Design review of a minibinder against a Burkholderia transcriptional regulator

The target was the transcriptional regulatory component of a sensory transduction system from Burkholderia, possibly a single domain of it: MEASGHVREPMITRNESTGRTNDTPPSLSNITISELFNYSYKRRFLIANSIDFDPKTGKLHIASSPDAIPLTSLSARLLSIFCTFPGNIIDRDIIMEILWASRGMIVTDNTLTKAISHLRIKLNVANKDIKFISTLNRIGYIFVADVTPID

The starting design was a 79-residue minibinder: SVEEALREVAAQLEAVRRSGGRAPITLDLPLDWTDEDLEPFAVAAYYVAIILGLSRRVRRRFRREFRRARRRVRRARRR

Predicted structure:
């Protein structure tokens, strides 16, 4: 008689090779404090194997254009959150805590909805054919494009 | 340093997860920190909350304690 197996973790987890995962979420024991520190310092990302995102400059670069696509500070911070946890469902209040509560500000759900809409527009300037952000109604958002950190 | 403070908070948040929300959250931040220290600290701590799957109630406790600690740091800077 086989003992009852452990319950599987949620199906939506970060994928190591593509930035989207369907396995278990990372545990804190698998992430060093140095890695958390680097994430909080707005590291660079390659999105969809084509879009170079530098949160420090707030700009997107693509090989087909010499001109950068500028982001607002808010859009760059929001994109940094998504690129840090690609393929993971991030609920609305977590995003709001990171973007505004961390700075002592209180905002409404509509404020986040507008920020998401603005970021979608900017990403689609870089590539109109890619879906970047999926909305999960009443829950939150998930970044569905591939992401690779750049050091 | 910010990294040392992050280790302490991560340990506290992990203890909160293990206890089902009962363990305390205590934030004694260095009074010589600036906003350039405070924001990355808060962002990293919320990243820990995502990794640990902490409830909204626990995240609100952390937010309240962080706001309290930040006020103490900012008040110390005005002196």

Every structure and binding outcome here was computed, and nothing was measured.

1. I50A raised predicted affinity by a large margin. In the binder's second helix, I50 had rested against target F85 and I94, and the alanine kept only I94. Meanwhile binder Y46 gained target A101 and S102, and binder I51 gained target L36, while binder E3, V43 and Y47 lost target I33, I98 and Y39, respectively. Removing bulk probably let the helix settle differently, which seems to have mattered more than the lost contacts. This variant became the working design.

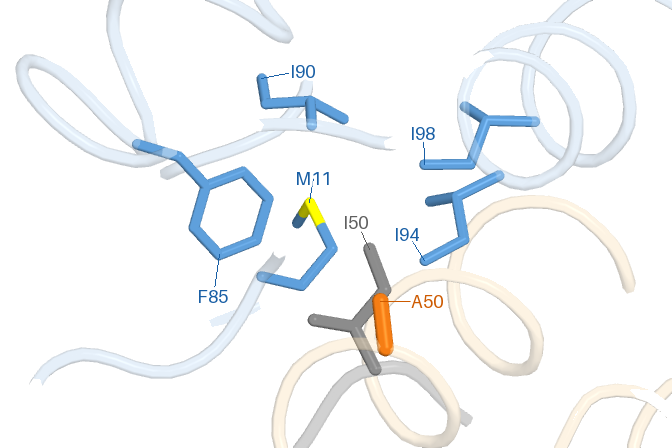
I50A near target F85, I94 and I98, with the old side chain in gray, the new one in orange and target residues in blue. These views use one predicted model apiece and draw its polar contacts as dashes; the text counts only contacts that most of the models share.

2. L54I greatly underperformed the working design in silico. Binder L54 lay in the loop between the second and third helices and had no lasting contact with the target, yet the variant could not be docked with confidence. The contacts did not explain this, though a side chain that branches closer to the backbone may have strained the turn. The leucine stayed.

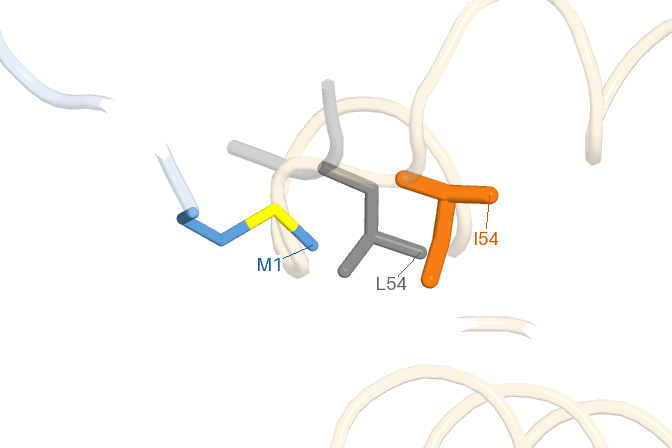
L54I, shown with target M1.

3. R22A+V43T+S55P scored far below the working design and was dropped. Binder V43, in the second helix, had leaned on target Y41, whereas R22 and S55 were loop residues without steady target contacts. No reliable binding arrangement emerged. Proline restricts the backbone and threonine adds polarity to a nonpolar contact, but this variant alone could not show which mutation was responsible.

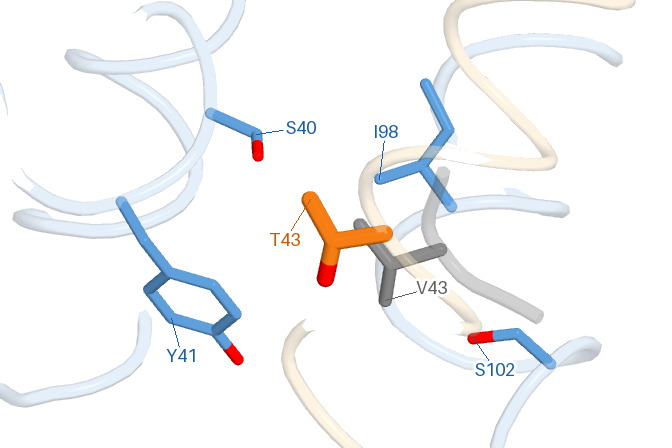
V43T among target S40, Y41, I98 and S102.

4. R17D+I51F+F66Y left predicted affinity about the same. At binder position 51, phenylalanine kept the isoleucine's contact with target L36, gave up F85 and reached I12 and L28. In the third helix, F66 had only grazed target A101 and S102, while the tyrosine lay against S102 and hydrogen-bonded to its backbone. In the first helix, D17 lost the arginine's faint contact with target T24. The binder also shifted, and its R70 came to rest on target G104. Gains and losses may have cancelled, and the working design was kept.

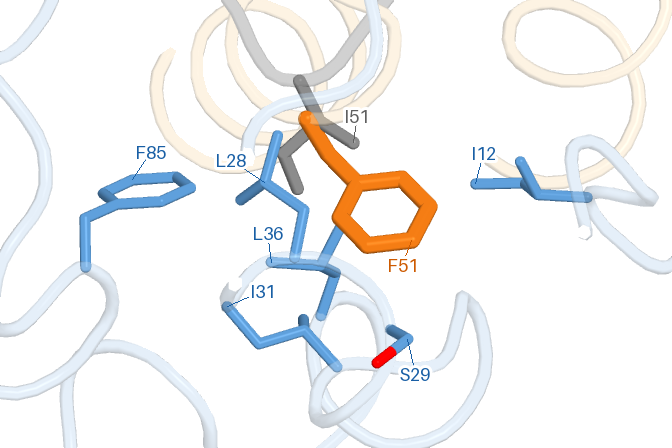
I51F with target I12, L28, L36 and F85.

5. With E39W+Y47T+R67M, predicted affinity fell steeply. Binder E39 had formed a salt bridge with target R103, and binder Y47 had nestled among target S40, I81, T84, F85 and I98. Tryptophan cannot supply the negative charge, and threonine is too short to fill the space of an aromatic ring. Binder R67 had no regular partner on the target. Either of the first two mutations could plausibly account for the uncertain placement of the variant, which was discarded.

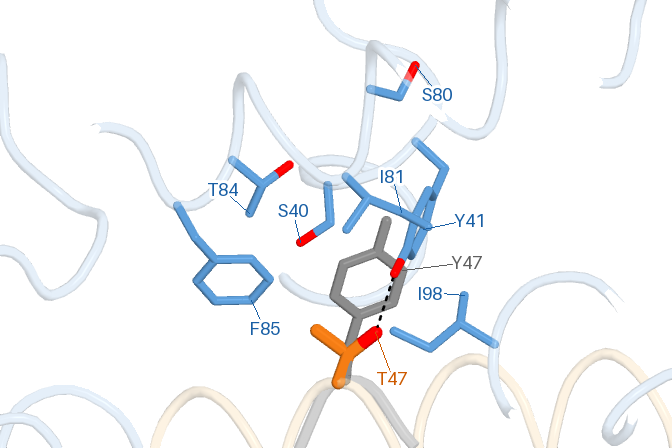
Y47T surrounded by target S40, I81, T84, F85 and I98.

6. V48Y+G53V+R59V was expected to reduce affinity sharply and was not adopted. Binder R59, in the third helix, had made salt bridges with target D93 and E97 and lain against I94, a reach and charge that valine lacks. Binder V48 had touched target L36, where a tyrosine might be crowded. G53 had no steady target contact but may have given the binder's loop needed flexibility. The complex was too uncertain to read, and the three effects could not be separated.

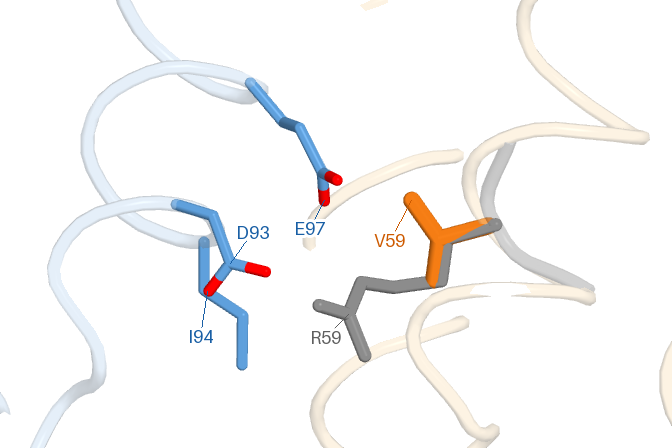
R59V laid onto the earlier design's pose, with target D93, I94 and E97.

7. A11T+E39K+R56Y fell far behind the working design in silico. The lysine put a positive charge where binder E39 had paired with the positive target R103, and the tyrosine removed the salt bridge from binder R56 to target D93. Binder A11, in the first helix, had made no sustained target contact. The loss of charge complementarity was the likely reason that no convincing complex formed, although no mutation was isolated. None was kept.

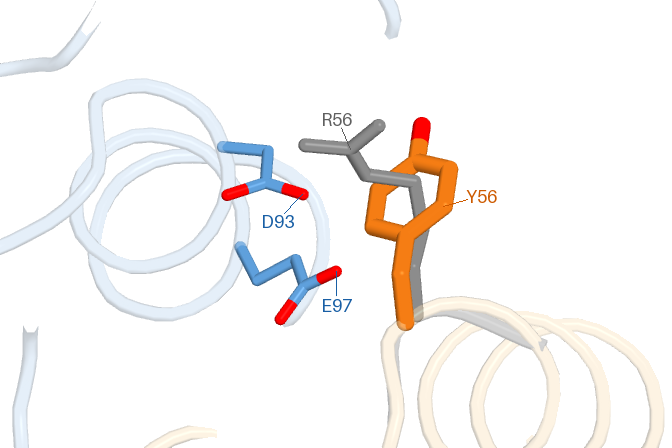
R56Y laid onto the earlier design's pose, beside target D93 and E97.

8. A11S+Y47W+F66R scored well below the working design, a large loss. Tryptophan preserved an aromatic ring at binder position 47, but its shape may not have suited the pocket around target I81, T84 and F85, which the smaller threonine might have left underfilled. Binder F66 had merely brushed target A101 and S102, and A11 had no stable contact. With no dependable model of the complex, the blame remained shared, and the variant was set aside.

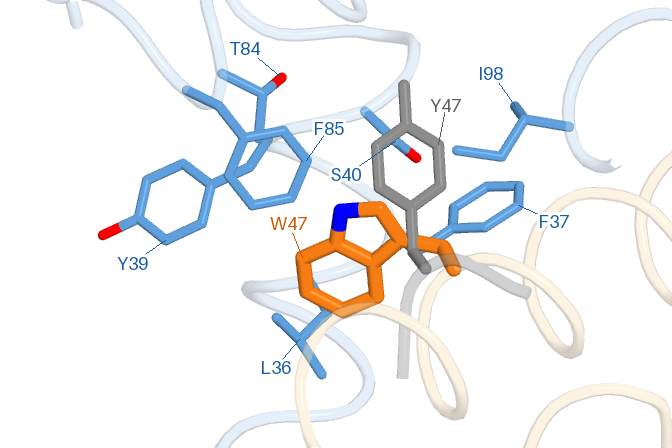
Y47W laid onto the earlier design's pose, near target S40, T84, F85 and I98.

9. V16I lowered predicted affinity plainly, though less severely. Neither valine nor isoleucine at this position in the binder's first helix held a contact with the target. The one interface change was that binder V48 gained target L28, which did not account for a loss. The extra methyl group may have altered packing within the binder. The valine was retained.

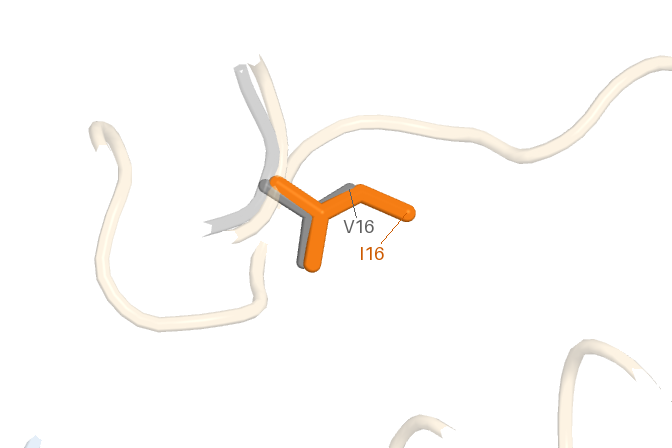
V16I, with no target residue close enough to be drawn.

10. E39Q caused a large drop in predicted affinity. Glutamine is nearly the size of glutamate and can still form hydrogen bonds, but it cannot make the salt bridge to target R103, and the binder no longer had a well-defined position. This single mutation suggested that the negative charge itself mattered, in keeping with the variants that carried tryptophan or lysine here. E39 stayed in the working design.

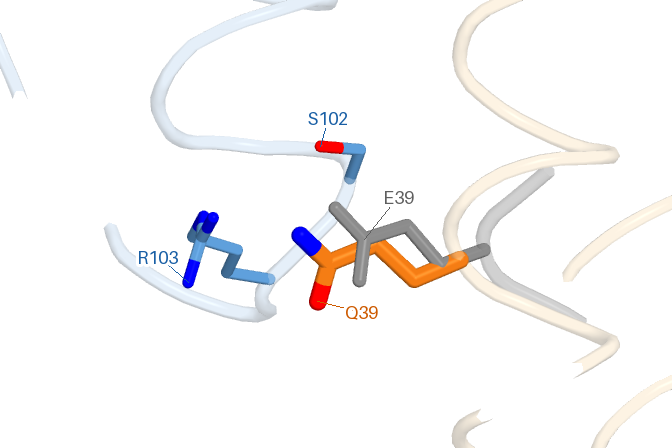
E39Q next to target S102 and R103.

11. Y46K underperformed heavily in silico and was rejected. The ring of binder Y46 had covered target E97, I98, A101 and S102 along one helix. Lysine might in principle have paired with E97, but no trustworthy complex was predicted. This patch appeared to need a broad, largely nonpolar surface, which a thin, flexible, charged side chain could not offer.

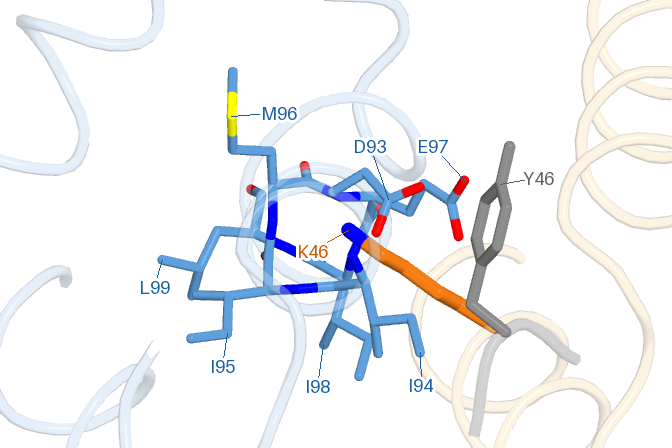
Y46K laid onto the earlier design's pose, alongside target I94, E97 and I98.

12. V43L was expected to reduce affinity greatly. Binder V43 had been in contact with target Y41, and with leucine the docking became unreliable. Since both residues are hydrophobic, shape was the more likely cause: leucine reaches farther and may have held the second helix away from the target. The mutation was not carried forward.

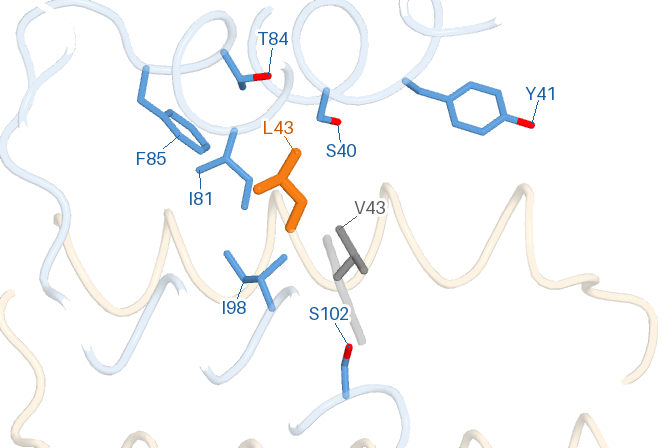
V43L among target S40, Y41, I98 and S102.

13. R70K scored far below the working design. Binder R70, in the third helix, had donated a hydrogen bond to the backbone of target R103, and the lysine variant found no clear binding mode. Positive charge alone was apparently insufficient. The longer reach of arginine and its flat group of hydrogen-bond donors may have been needed, so it was kept.

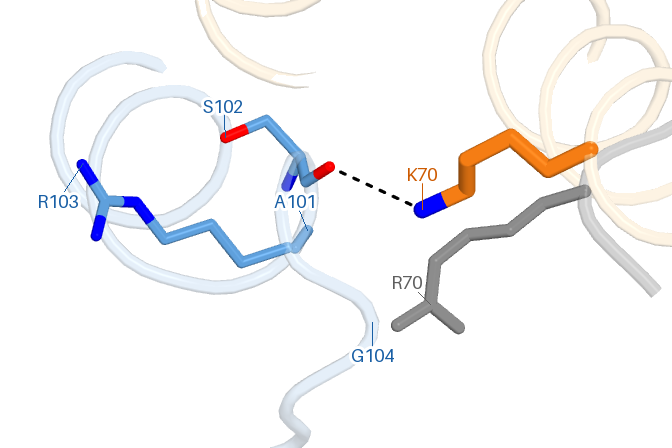
R70K near target A101, S102, R103 and G104.

14. For E3F, predicted affinity fell by a wide margin. Near the start of the binder's first helix, E3 had hydrogen-bonded to target S34. The phenylalanine lay against target I33 and S34 but could not make that bond. New nonpolar contact did not compensate, perhaps because the ring remained partly exposed, although the contacts hardly explained the size of the loss. The glutamate remained.

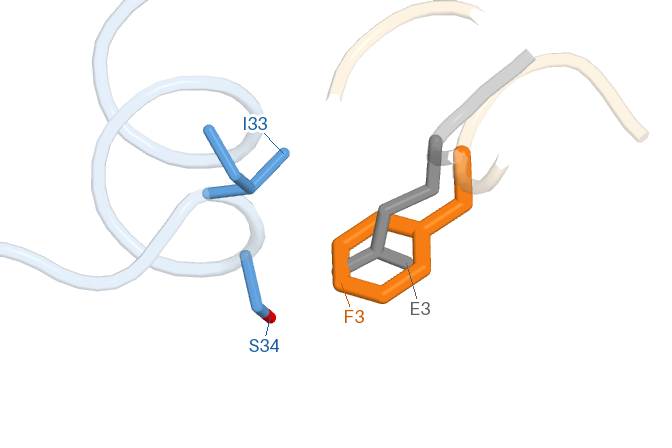
E3F beside target I33 and S34.

15. R22A+V43T+A49M clearly outperformed the working design in silico and replaced it. Binder T43 lay against target Y41 as valine had; unlike leucine, threonine keeps valine's compact, branched shape. Binder positions 22 and 49 had no steady target contacts before or after, and the hydrogen bond from binder E3 to target S34 disappeared, so the contacts did not explain the gain. Variant 3 had shared R22A+V43T, which suggested that S55P had been harmful, that A49M helped, or both. Methionine may have improved the binder's internal packing.

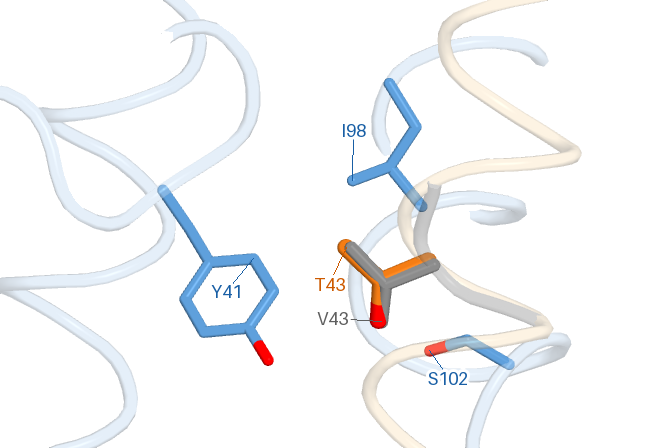
V43T with target Y41, I98 and S102.

16. P40D brought a clear rise in predicted affinity. Binder P40, early in the second helix, had rested on target Y41. Aspartate preserved that contact and added a hydrogen bond to the same tyrosine, which proline's side chain cannot do. The new bond was the likeliest source of the gain, and a negative charge also tends to suit the beginning of a helix. The variant became the working design.

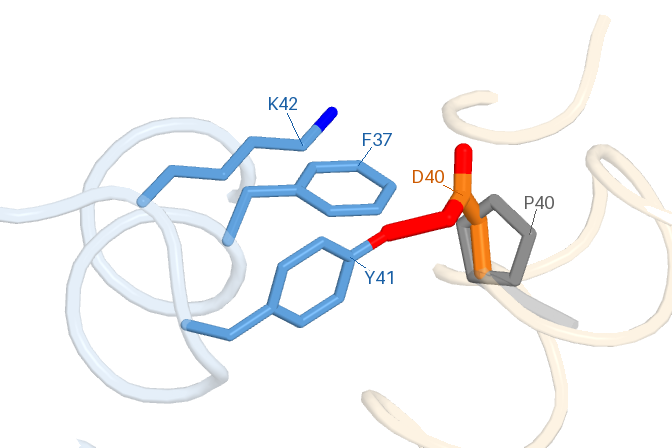
P40D near target F37, Y41 and K42.

17. D40Q+R56N+R67I scored far below the working design and was discarded. Glutamine replaced the short, charged binder side chain that had hydrogen-bonded to target Y41, and asparagine removed the salt bridge from binder R56 to target D93. Binder R67 had no persistent target contact. The variant could not be placed reliably. Either polar change might have been responsible, and as in variant 7, the role of R56 was not tested alone.

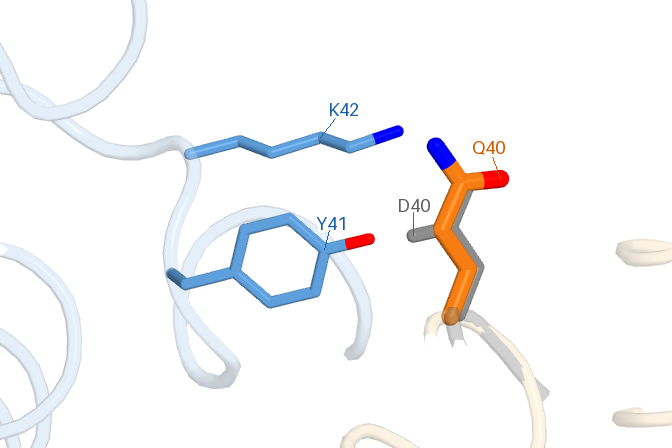
D40Q laid onto the earlier design's pose, with target Y41 and K42.

The best design overall was variant 16, which carried R22A+P40D+V43T+A49M+I50A. It had a confidently modelled interface and far outperformed the starting design in silico.

Its sequence was: SVEEALREVAAQLEAVRRSGGAAPITLDLPLDWTDEDLEDFATAAYYVMAILGLSRRVRRRFRREFRRARRRVRRARRR

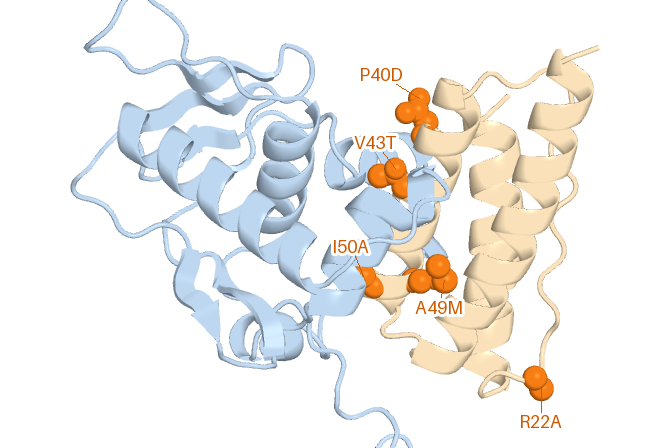
The whole final complex, with the target in pale blue, the binder in pale orange and the side chains that differ from the start as orange spheres.

The predictions favored a binder whose second helix carried the center of the interface on two tyrosines. Binder Y46 covered target E97, I98, A101 and S102, while Y47 sat among target S40, I81, T84, F85 and I98 and hydrogen-bonded to the backbone of I81. Compact side chains were preferred nearby: alanine at binder position 50, finally touching target I12, and valine or threonine at 43, against target Y41. Binder V48, I51 and L52 extended the nonpolar surface over target L28, L36 and F85, and the first helix covered target I33 and F37.

Around this center, the predictions favored matched polar partners: glutamate at binder position 39 for target R103, aspartate at 40 for target Y41, and arginines at 56 and 59 for the acidic patch of target D93 and E97. The case for those arginines, and for Y47, rested on contacts and combined mutations only. Arginine was also preferred at binder position 70, although its backbone hydrogen bond was not among the final contacts.

The changes to avoid, by these predictions, were neutralizing E39, replacing Y46 with lysine, adding bulk at 43 or 50, and putting phenylalanine at 3. Conservative swaps without target contacts were not safe either, as L54I and V16I both lowered predicted affinity.